# Minibinder variants against the bacterial S23 ribosomal protein

Target, the bacterial S23 ribosomal protein: MVENKFNFEDLRVYQLVLELVDRIYELTKNWPREEVFGLTNQLRRAIVSILLNIAEGSSRTKKDFKHFLDLARGSLYECIACLQVALNQKYLSREEYQELYSRLQTVSKMISALKRSIK

Starting binder: PTDEEKRKMSPEELQDLVLEMVRNGASQQELLKFFAFVRENRPKYVFPFMVAIIINGLVSTEQIQDFLDDFFEYVYELENQ

Modelled complex:
Amino acid sequence: MVENKFNFEDLRVYQLVLELVDRIYELTKNWPREEVFGLTNQLRRAIVSILLNIAEGSSRTKKDFKHFLDLARGSLYECIACLQVALNQKYLSREEYQELYSRLQTVSKMISALKRSIK
Amino acid sequence: PTDEEKRKMSPEELQDLVLEMVRNGASQQELLKFFAFVRENRPKYVFPFMVAIIINGLVSTEQIQDFLDDFFEYVYELENQ
């Protein structure tokens, strides 16, 4: 249930990120308790930031939307960094890491395409 | 409204409820309880309801991120009682 009034491309990237939020919440559910306010929180905050910046930017002027898309990309890079740390700590399997990395790359490409389409 | 009354509400009615709660200055604790209810009973709407609050101009993304820190802590404490 998406309440925005944008074209299908905006709806698609929002839905893909929402699916990633759900996936990351599920994956991090059983990470060590000492990470609850550490790496787990940082990763969850980063993936949610992508979702929220896309949503907020979509309600703004074209100039503002580009800015929020830049913020979303920064949060996407933070997600990748957190996932690399999680992989190194063995909280995440190589297969899980590659799944998430691939899906984040798709989102990154969609953000870039959306940003180009504004101007 | 009680949790029992909220369970009977549609997602659209729950969205309208939270928007009114925020407009009327609902406390942090009231909002934490609302989103804990949503997480338990309508989990796929937790983030869409937060987006609705942002789109309606009631709070910024940064304010929602700060709320989310408190929400994760609140839910963690509920689950580890």

Nothing here is measured in a lab: every structure and every effect is a computed prediction.

## The two ends of binder helix 5

Round 1 makes p.Thr61Ile in the starting design, the first baseline. Binder Thr61, at the start of helix 5, rests on target Leu52 and hydrogen-bonds to Glu56. The mutation is predicted to improve binding and enters the baseline. Ile61 touches target Leu52, Asn53 and Glu56, while binder Gln65 slips off Leu52. Broader packing may outweigh the lost hydrogen bond.

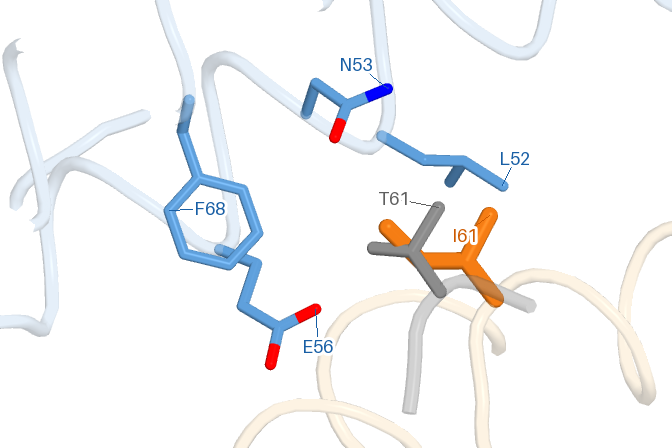
The p.Thr61Ile site, with the old side chain gray, the new one orange, and target Leu52, Asn53, Glu56 and Phe68 blue. Throughout, dashed lines are the polar contacts of just the one model drawn; the description keeps to bonds found in a majority of the models.

Round 2 tries p.Ile61Leu, replacing the isoleucine that lies against target Leu52, Asn53 and Glu56. The variant underperforms in silico, so Ile61 stays. No reliable pose emerges. Since the two side chains are isomers, the position of the branch probably matters.

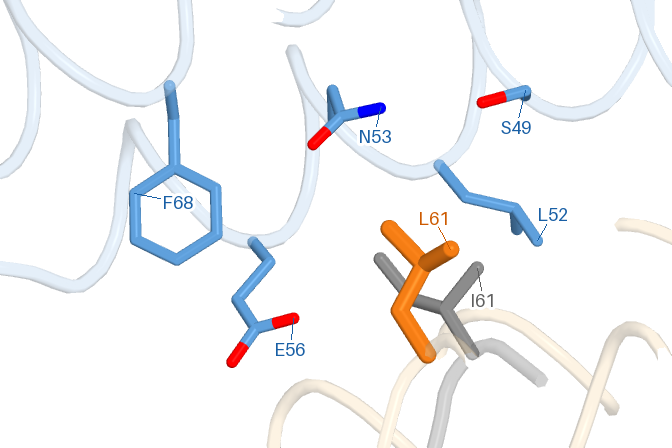
Binder p.Ile61Leu beside target Ser49, Leu52, Asn53, Glu56 and Phe68.

Round 3, p.Ile61Phe, offers that same target patch an aromatic ring. This is expected to hurt badly and is dropped. The binder's placement is uncertain, but a rigid ring may be too bulky here.

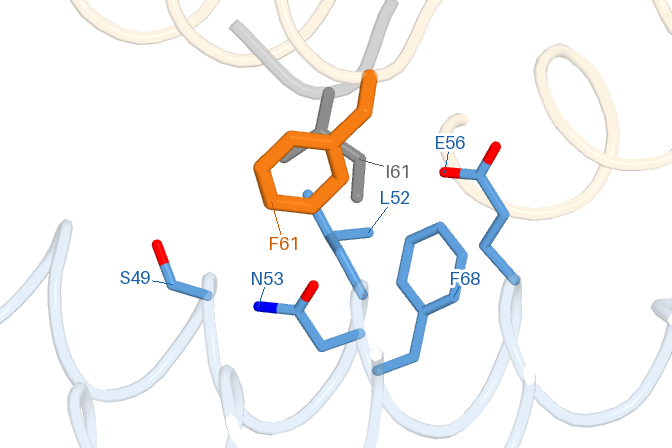
Binder p.Ile61Phe with target Ser49, Leu52, Asn53, Glu56 and Phe68.

Round 4 reverses a charge near the far end of helix 5 with p.Glu79Lys. Binder Glu79 has no consistent target partner. The mutation is predicted to destabilize the complex and is set aside. There is no dependable pose, and contacts do not explain the result.

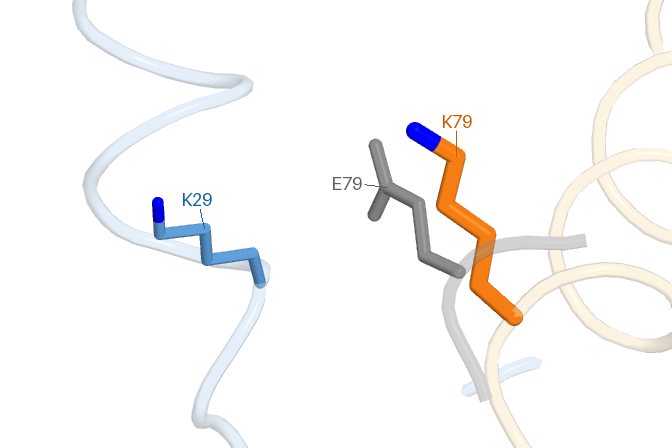
Binder p.Glu79Lys with target Lys29.

## Around the target's aromatic residues

Round 5 pairs p.Pro48Leu with p.Ile55Met in binder helix 4. Pro48 grazes target Tyr14, and Ile55 lies against target Phe8 and Ser59. Together the mutations are predicted to impair binding, and neither is kept. The geometry is unresolved, and either could be responsible.

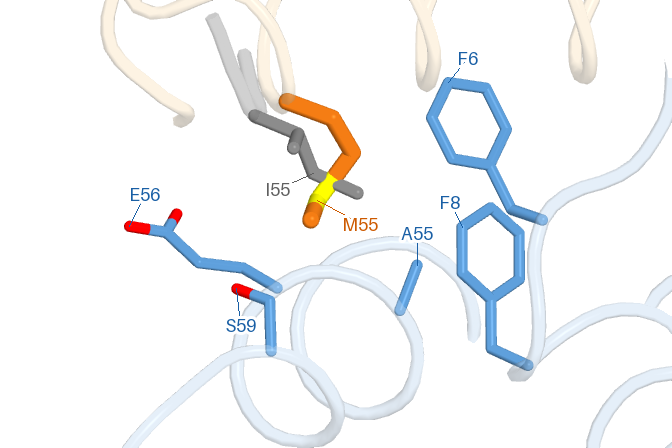
Binder p.Ile55Met among target Phe6, Phe8, Ala55, Glu56 and Ser59.

Round 6 introduces p.Phe72Glu in helix 5, where the binder's ring only brushes target Tyr25 and Arg44. The variant outperforms the baseline in silico by a wide margin and replaces it. Glu72 rests against Tyr25, hydrogen-bonds to it and forms a salt bridge with Arg44; binder Ile61 also reaches target Phe68. A carboxylate likely suits the tyrosine hydroxyl and the arginine's positive charge much better than a loosely held ring does.

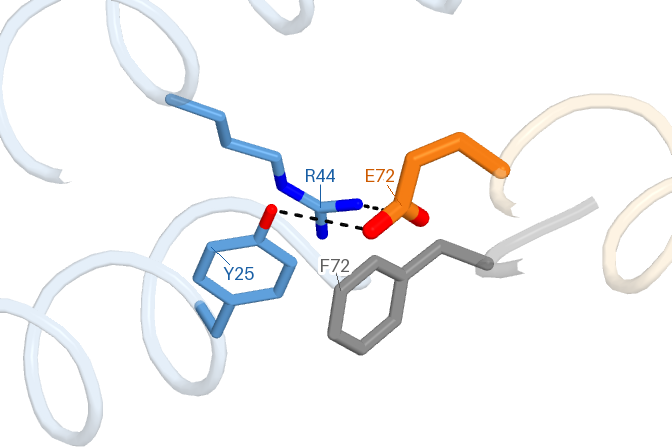
Binder p.Phe72Glu with target Tyr25 and Arg44.

## Along target Val48, Leu52 and Glu56

Round 7 tests p.Ile61Met at a binder residue now touching target Leu52, Asn53, Glu56 and Phe68. It is expected to hurt, and the baseline holds. Met61 keeps only Leu52 and Asn53, while binder Val51 loses target Ala55 and binder Ile54 loses target Glu56. A flexible, unbranched chain seems to fill this site less well.

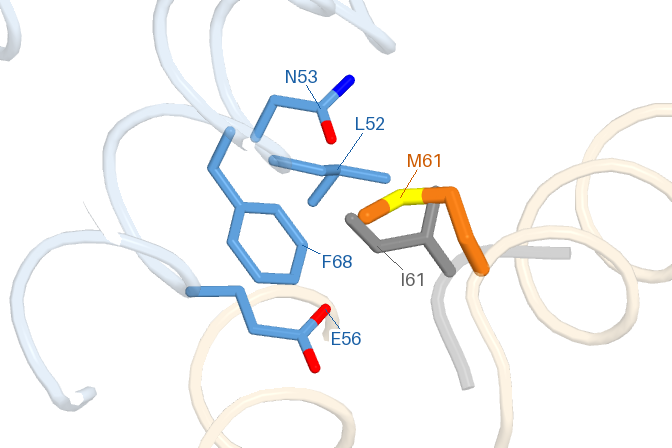
Binder p.Ile61Met near target Leu52, Asn53, Glu56 and Phe68.

Round 8 makes p.Phe47His in helix 4, where binder Phe47 sits against target Val21, Tyr25 and Val48. The mutation is predicted to destabilize the complex severely and is discarded. No trustworthy pose results; a smaller, polar ring is plausibly a poor match for this largely hydrophobic patch.

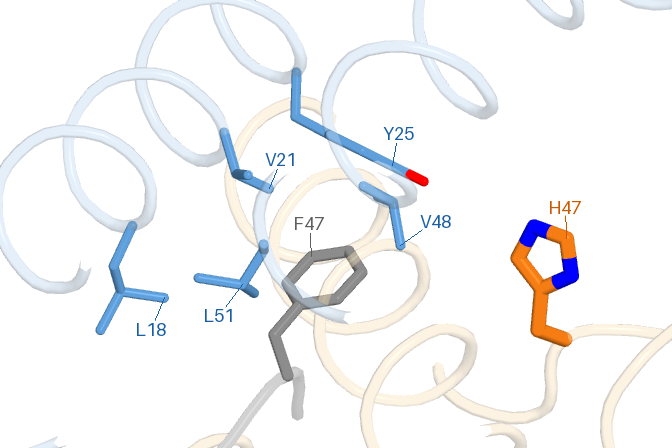
Binder p.Phe47His overlaid on the baseline pose, with target Leu18, Val21, Tyr25, Val48 and Leu51.

Round 9, p.Ile54Lys, changes a helix 4 residue that leans on target Leu52 and Glu56. It is predicted to impair binding greatly, so Ile54 remains. Lys54 forms a salt bridge with Glu56 but leaves Leu52. Binder Val51 also loses target Ala55, and binder Ile61 loses target Asn53 and Glu56. The charge pair apparently cannot repay the lost packing.

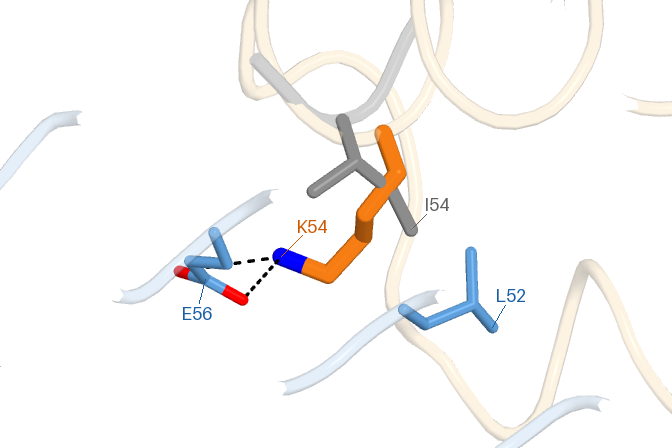
Binder p.Ile54Lys beside target Leu52 and Glu56.

Round 10 applies p.Ile61Thr, returning the starting residue to the spot where isoleucine meets target Leu52, Asn53, Glu56 and Phe68. In silico the variant underperforms, and it is not adopted. Thr61 touches Leu52 and regains its hydrogen bond to Glu56, but the reduced packing probably costs more, in line with round 1.

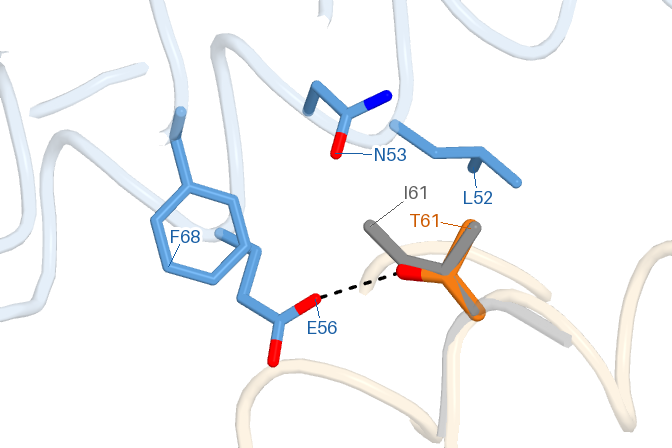
Binder p.Ile61Thr with target Leu52, Asn53, Glu56 and Phe68.

Round 11 combines p.Pro48Met and p.Leu68Val. Binder Pro48 now contacts target Leu18, and binder Leu68, midway along helix 5, contacts target Val48. The pair is expected to hurt substantially and is dropped. The binder cannot be placed with confidence. Valine may fall short of Val48, though its effect cannot be separated from that of replacing proline.

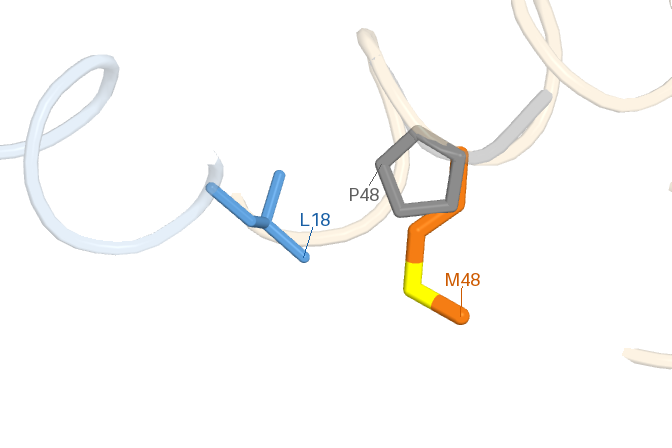
Binder p.Pro48Met overlaid on the baseline pose, with target Leu18.

Round 12 changes only the binder leucine on target Val48, through p.Leu68Lys. This underperforms heavily in silico, and Leu68 is retained. No clear pose is available, but burying a charge against valine, near target Arg44 and Arg45, would likely be costly.

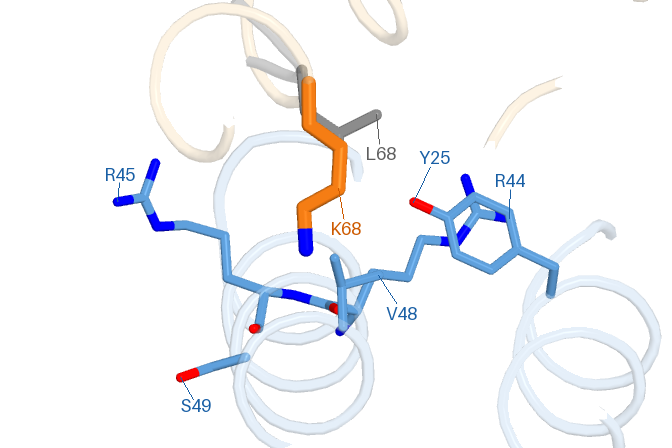
Binder p.Leu68Lys overlaid on the baseline pose, with target Tyr25, Arg44, Arg45, Val48 and Ser49.

Round 13, p.Phe47Trp, enlarges the binder ring that meets target Val21, Tyr25 and Val48. The mutation is predicted to impair binding and is left out. Trp47 keeps those partners and adds target Leu18 and Leu51. However, binder Pro48, Val51 and Ile55 lose target Leu18, Leu51 and Ala55, respectively. The larger ring seems to gain its contacts at the expense of the rest of helix 4.

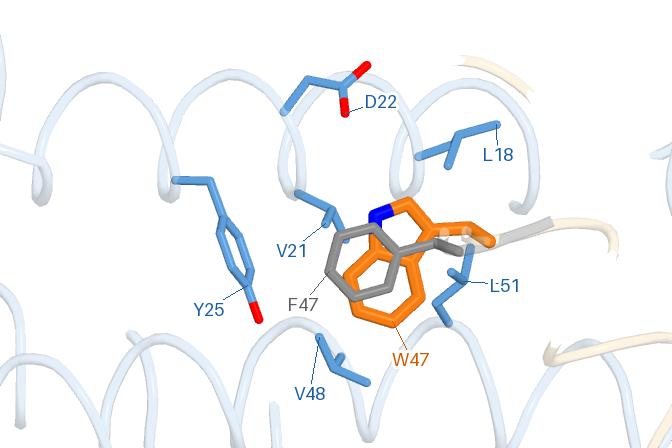
Binder p.Phe47Trp among target Leu18, Val21, Tyr25, Val48 and Leu51.

Round 14 joins p.Pro48Ile, at the contact with target Leu18, to p.Ile61Arg, at the contact with target Leu52, Asn53, Glu56 and Phe68. The combination is predicted to destabilize the complex markedly, and the baseline stands. Ile48 still touches Leu18. Arg61 lies along Leu52, Asn53 and Phe68, with a hydrogen bond to Asn53 and a salt bridge to Glu56, but binder Ile64 loses Leu52. That loss, the cost of desolvating arginine or the removal of proline could each contribute.

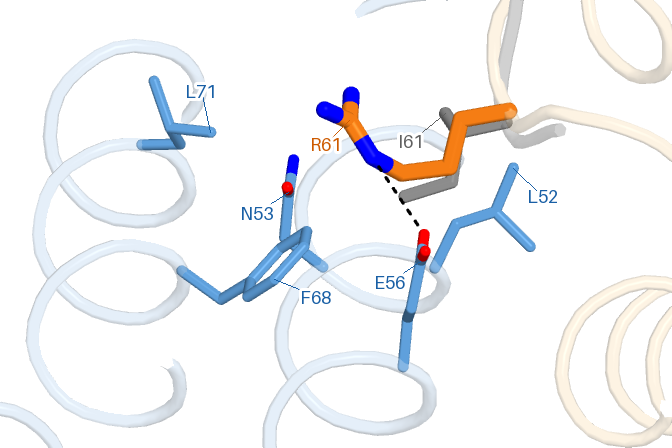
Binder p.Ile61Arg with target Leu52, Asn53, Glu56, Phe68 and Leu71.

## From target Arg45 to Ser58

Round 15 couples p.Ile61Thr with p.Gln65Leu, one turn apart on helix 5. Ile61 covers target Leu52, Asn53, Glu56 and Phe68, while Gln65 touches target Arg45 and shares backbone-mediated hydrogen bonds with it. The pair is expected to help, and both join the baseline. Thr61 rests on Leu52 and hydrogen-bonds to its backbone and to Glu56. Leu65 spreads across target Arg45, Val48, Ser49 and Leu52. Because p.Ile61Thr alone underperforms on the same baseline in round 10, the gain likely comes from Leu65's nonpolar packing, alone or in concert with threonine.

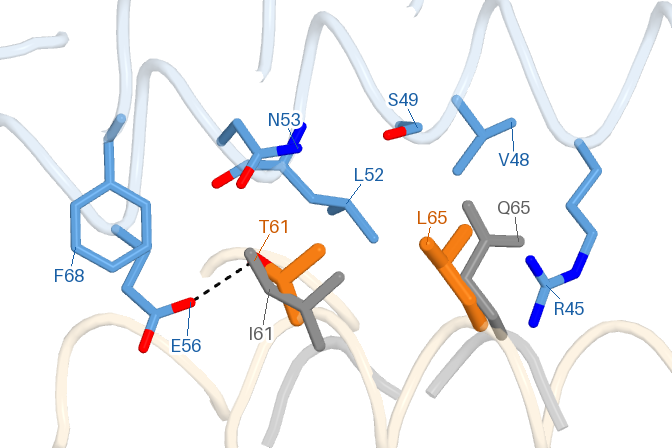
Binder p.Ile61Thr and p.Gln65Leu with target Arg45, Val48, Ser49, Leu52 and Glu56.

Round 16 brings together p.Ile55Arg in helix 4 and p.Ile64Leu in helix 5. Binder Ile55 touches target Phe8 and Ala55, and binder Ile64 touches target Leu52. These mutations are predicted to stabilize the complex and are carried forward. Both preserve the old contacts, and Arg55 adds a hydrogen bond to target Ser58. Elsewhere, binder Ile54 reaches target Ala55, while target Arg45 gains a salt bridge from binder Glu62 and a hydrogen bond from the backbone of binder Leu65. Arginine may supply both a stem for packing and a polar tip, but neither mutation is tested alone.

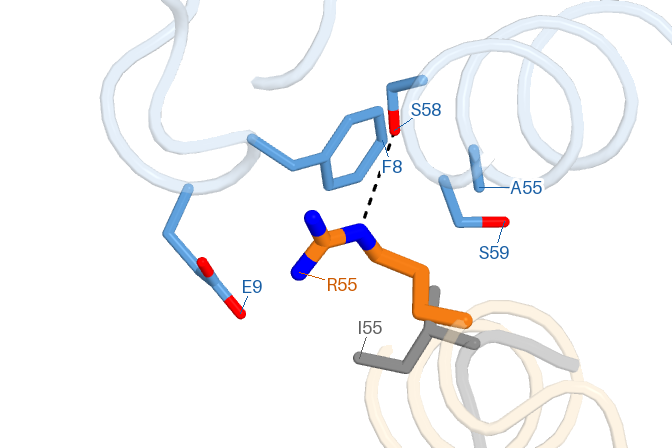
Binder p.Ile55Arg near target Phe8, Glu9, Ala55, Ser58 and Ser59.

Round 17 makes p.Ser60Ile and p.Asp66Tyr. Binder Ser60, in the loop before helix 5, skims target Glu56, and binder Asp66 forms a salt bridge with target Arg45. The variant underperforms sharply in silico and is discarded. The binder adopts a different pose: Ile60 touches target Asp70, its backbone hydrogen-bonds to Asp70 and Lys115, and Tyr66 just reaches target Arg116. Losing the salt bridge may help unseat the binder, although the loop mutation could also be responsible.

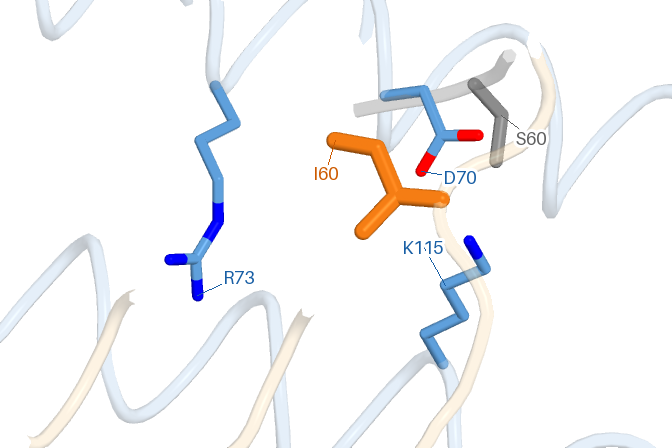
Binder p.Ser60Ile, with the old binder overlaid on the new pose, beside target Asp70, Arg73 and Lys115.

Round 18 places two aromatic residues in helix 4 through p.Met50Phe and p.Ile54Trp. Binder Met50 makes glancing contact with target Leu52, while binder Ile54 sits on target Leu52, Ala55 and Glu56. The pair is predicted to impair binding severely, and neither is kept. No convincing pose appears. Crowding around Leu52 is plausible, from either ring or both.

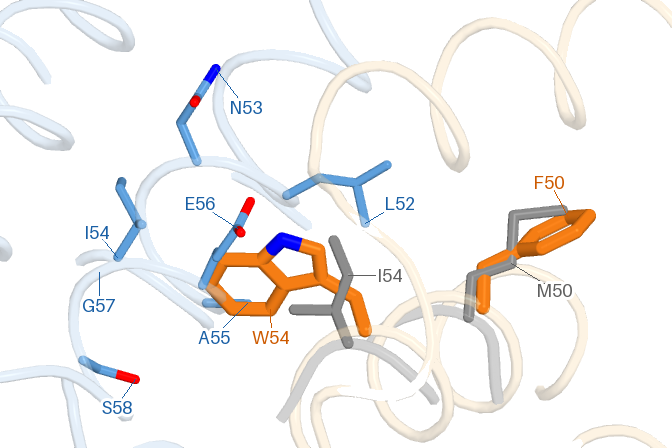
Binder p.Ile54Trp and p.Met50Phe overlaid on the baseline pose, with target Leu52 through Ser58.

## Around target Tyr25 and Phe37

Round 19 tests p.Glu72Met with p.Tyr76Ile in helix 5. Binder Glu72 engages target Tyr25 and Arg44, and binder Tyr76 lies on target Val36 and Phe37. These mutations are expected to hurt, leaving the baseline unchanged. Met72 touches target Phe37 and Asn41 instead, and Ile76 keeps only Phe37. The lost hydrogen bond and salt bridge probably matter, as round 6 suggests, but the smaller residue at 76 may share the cost.

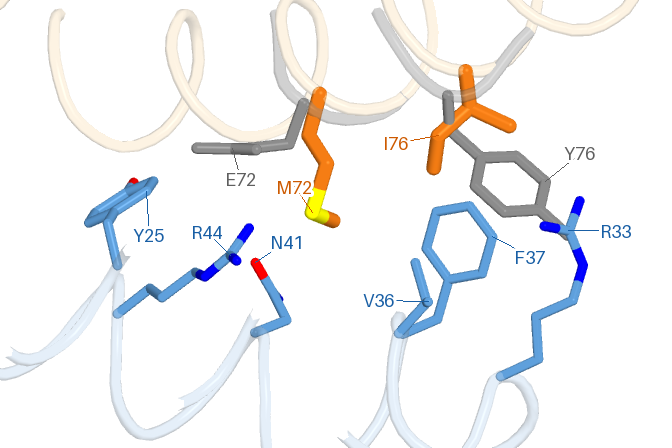
Binder p.Glu72Met and p.Tyr76Ile with target Tyr25, Val36, Phe37, Asn41 and Arg44.

## The whole interface

The best design overall is the baseline from round 16, which far outperforms the start in silico and has a confidently predicted interface. It carries p.Ile55Arg, p.Ile64Leu, p.Gln65Leu and p.Phe72Glu, with position 61 back at threonine.

Final binder: PTDEEKRKMSPEELQDLVLEMVRNGASQQELLKFFAFVRENRPKYVFPFMVAIIRNGLVSTEQLLDFLDDFEEYVYELENQ

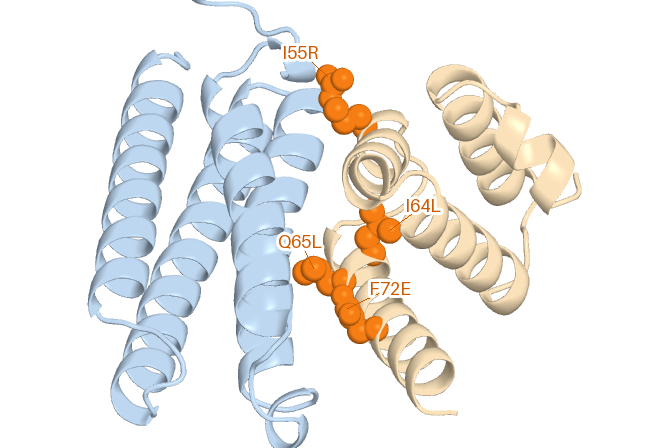
The final complex, with the target pale blue, the binder pale orange and the side chains that differ from the start as orange spheres.

The predictions favor a closely fitted hydrophobic center built from two binder helices. On helix 4, position 47 suits phenylalanine, against target Val21, Tyr25 and Val48, while binder Pro48, Val51 and Ile54 extend the nonpolar surface. On helix 5, leucines at 64, 65 and 68 cover target Val48 and Leu52. Position 61 does best with a compact, beta-branched side chain: isoleucine leads alongside Gln65, and threonine serves alongside Leu65, where isoleucine is untested.

Around this center, the predictions favor matched polar groups, most clearly glutamate at 72 facing target Tyr25 and Arg44. In the final model, binder Glu62, Asp66 and Asp69 form salt bridges with target Arg45, and binder Arg55 reaches target Ser58 while keeping its packing. At the far end, binder Tyr76 covers target Val36 and Phe37.

The predictions disfavor lysine at binder positions 54, 68 and 79, histidine or tryptophan at 47, and leucine, methionine or phenylalanine at 61. On the evidence of paired mutations only, they also argue against replacing Pro48, putting large rings at 50 and 54, or making 60 and 66 hydrophobic. A new salt bridge or a larger side chain is not expected to pay off here when neighboring residues lose much of their packing.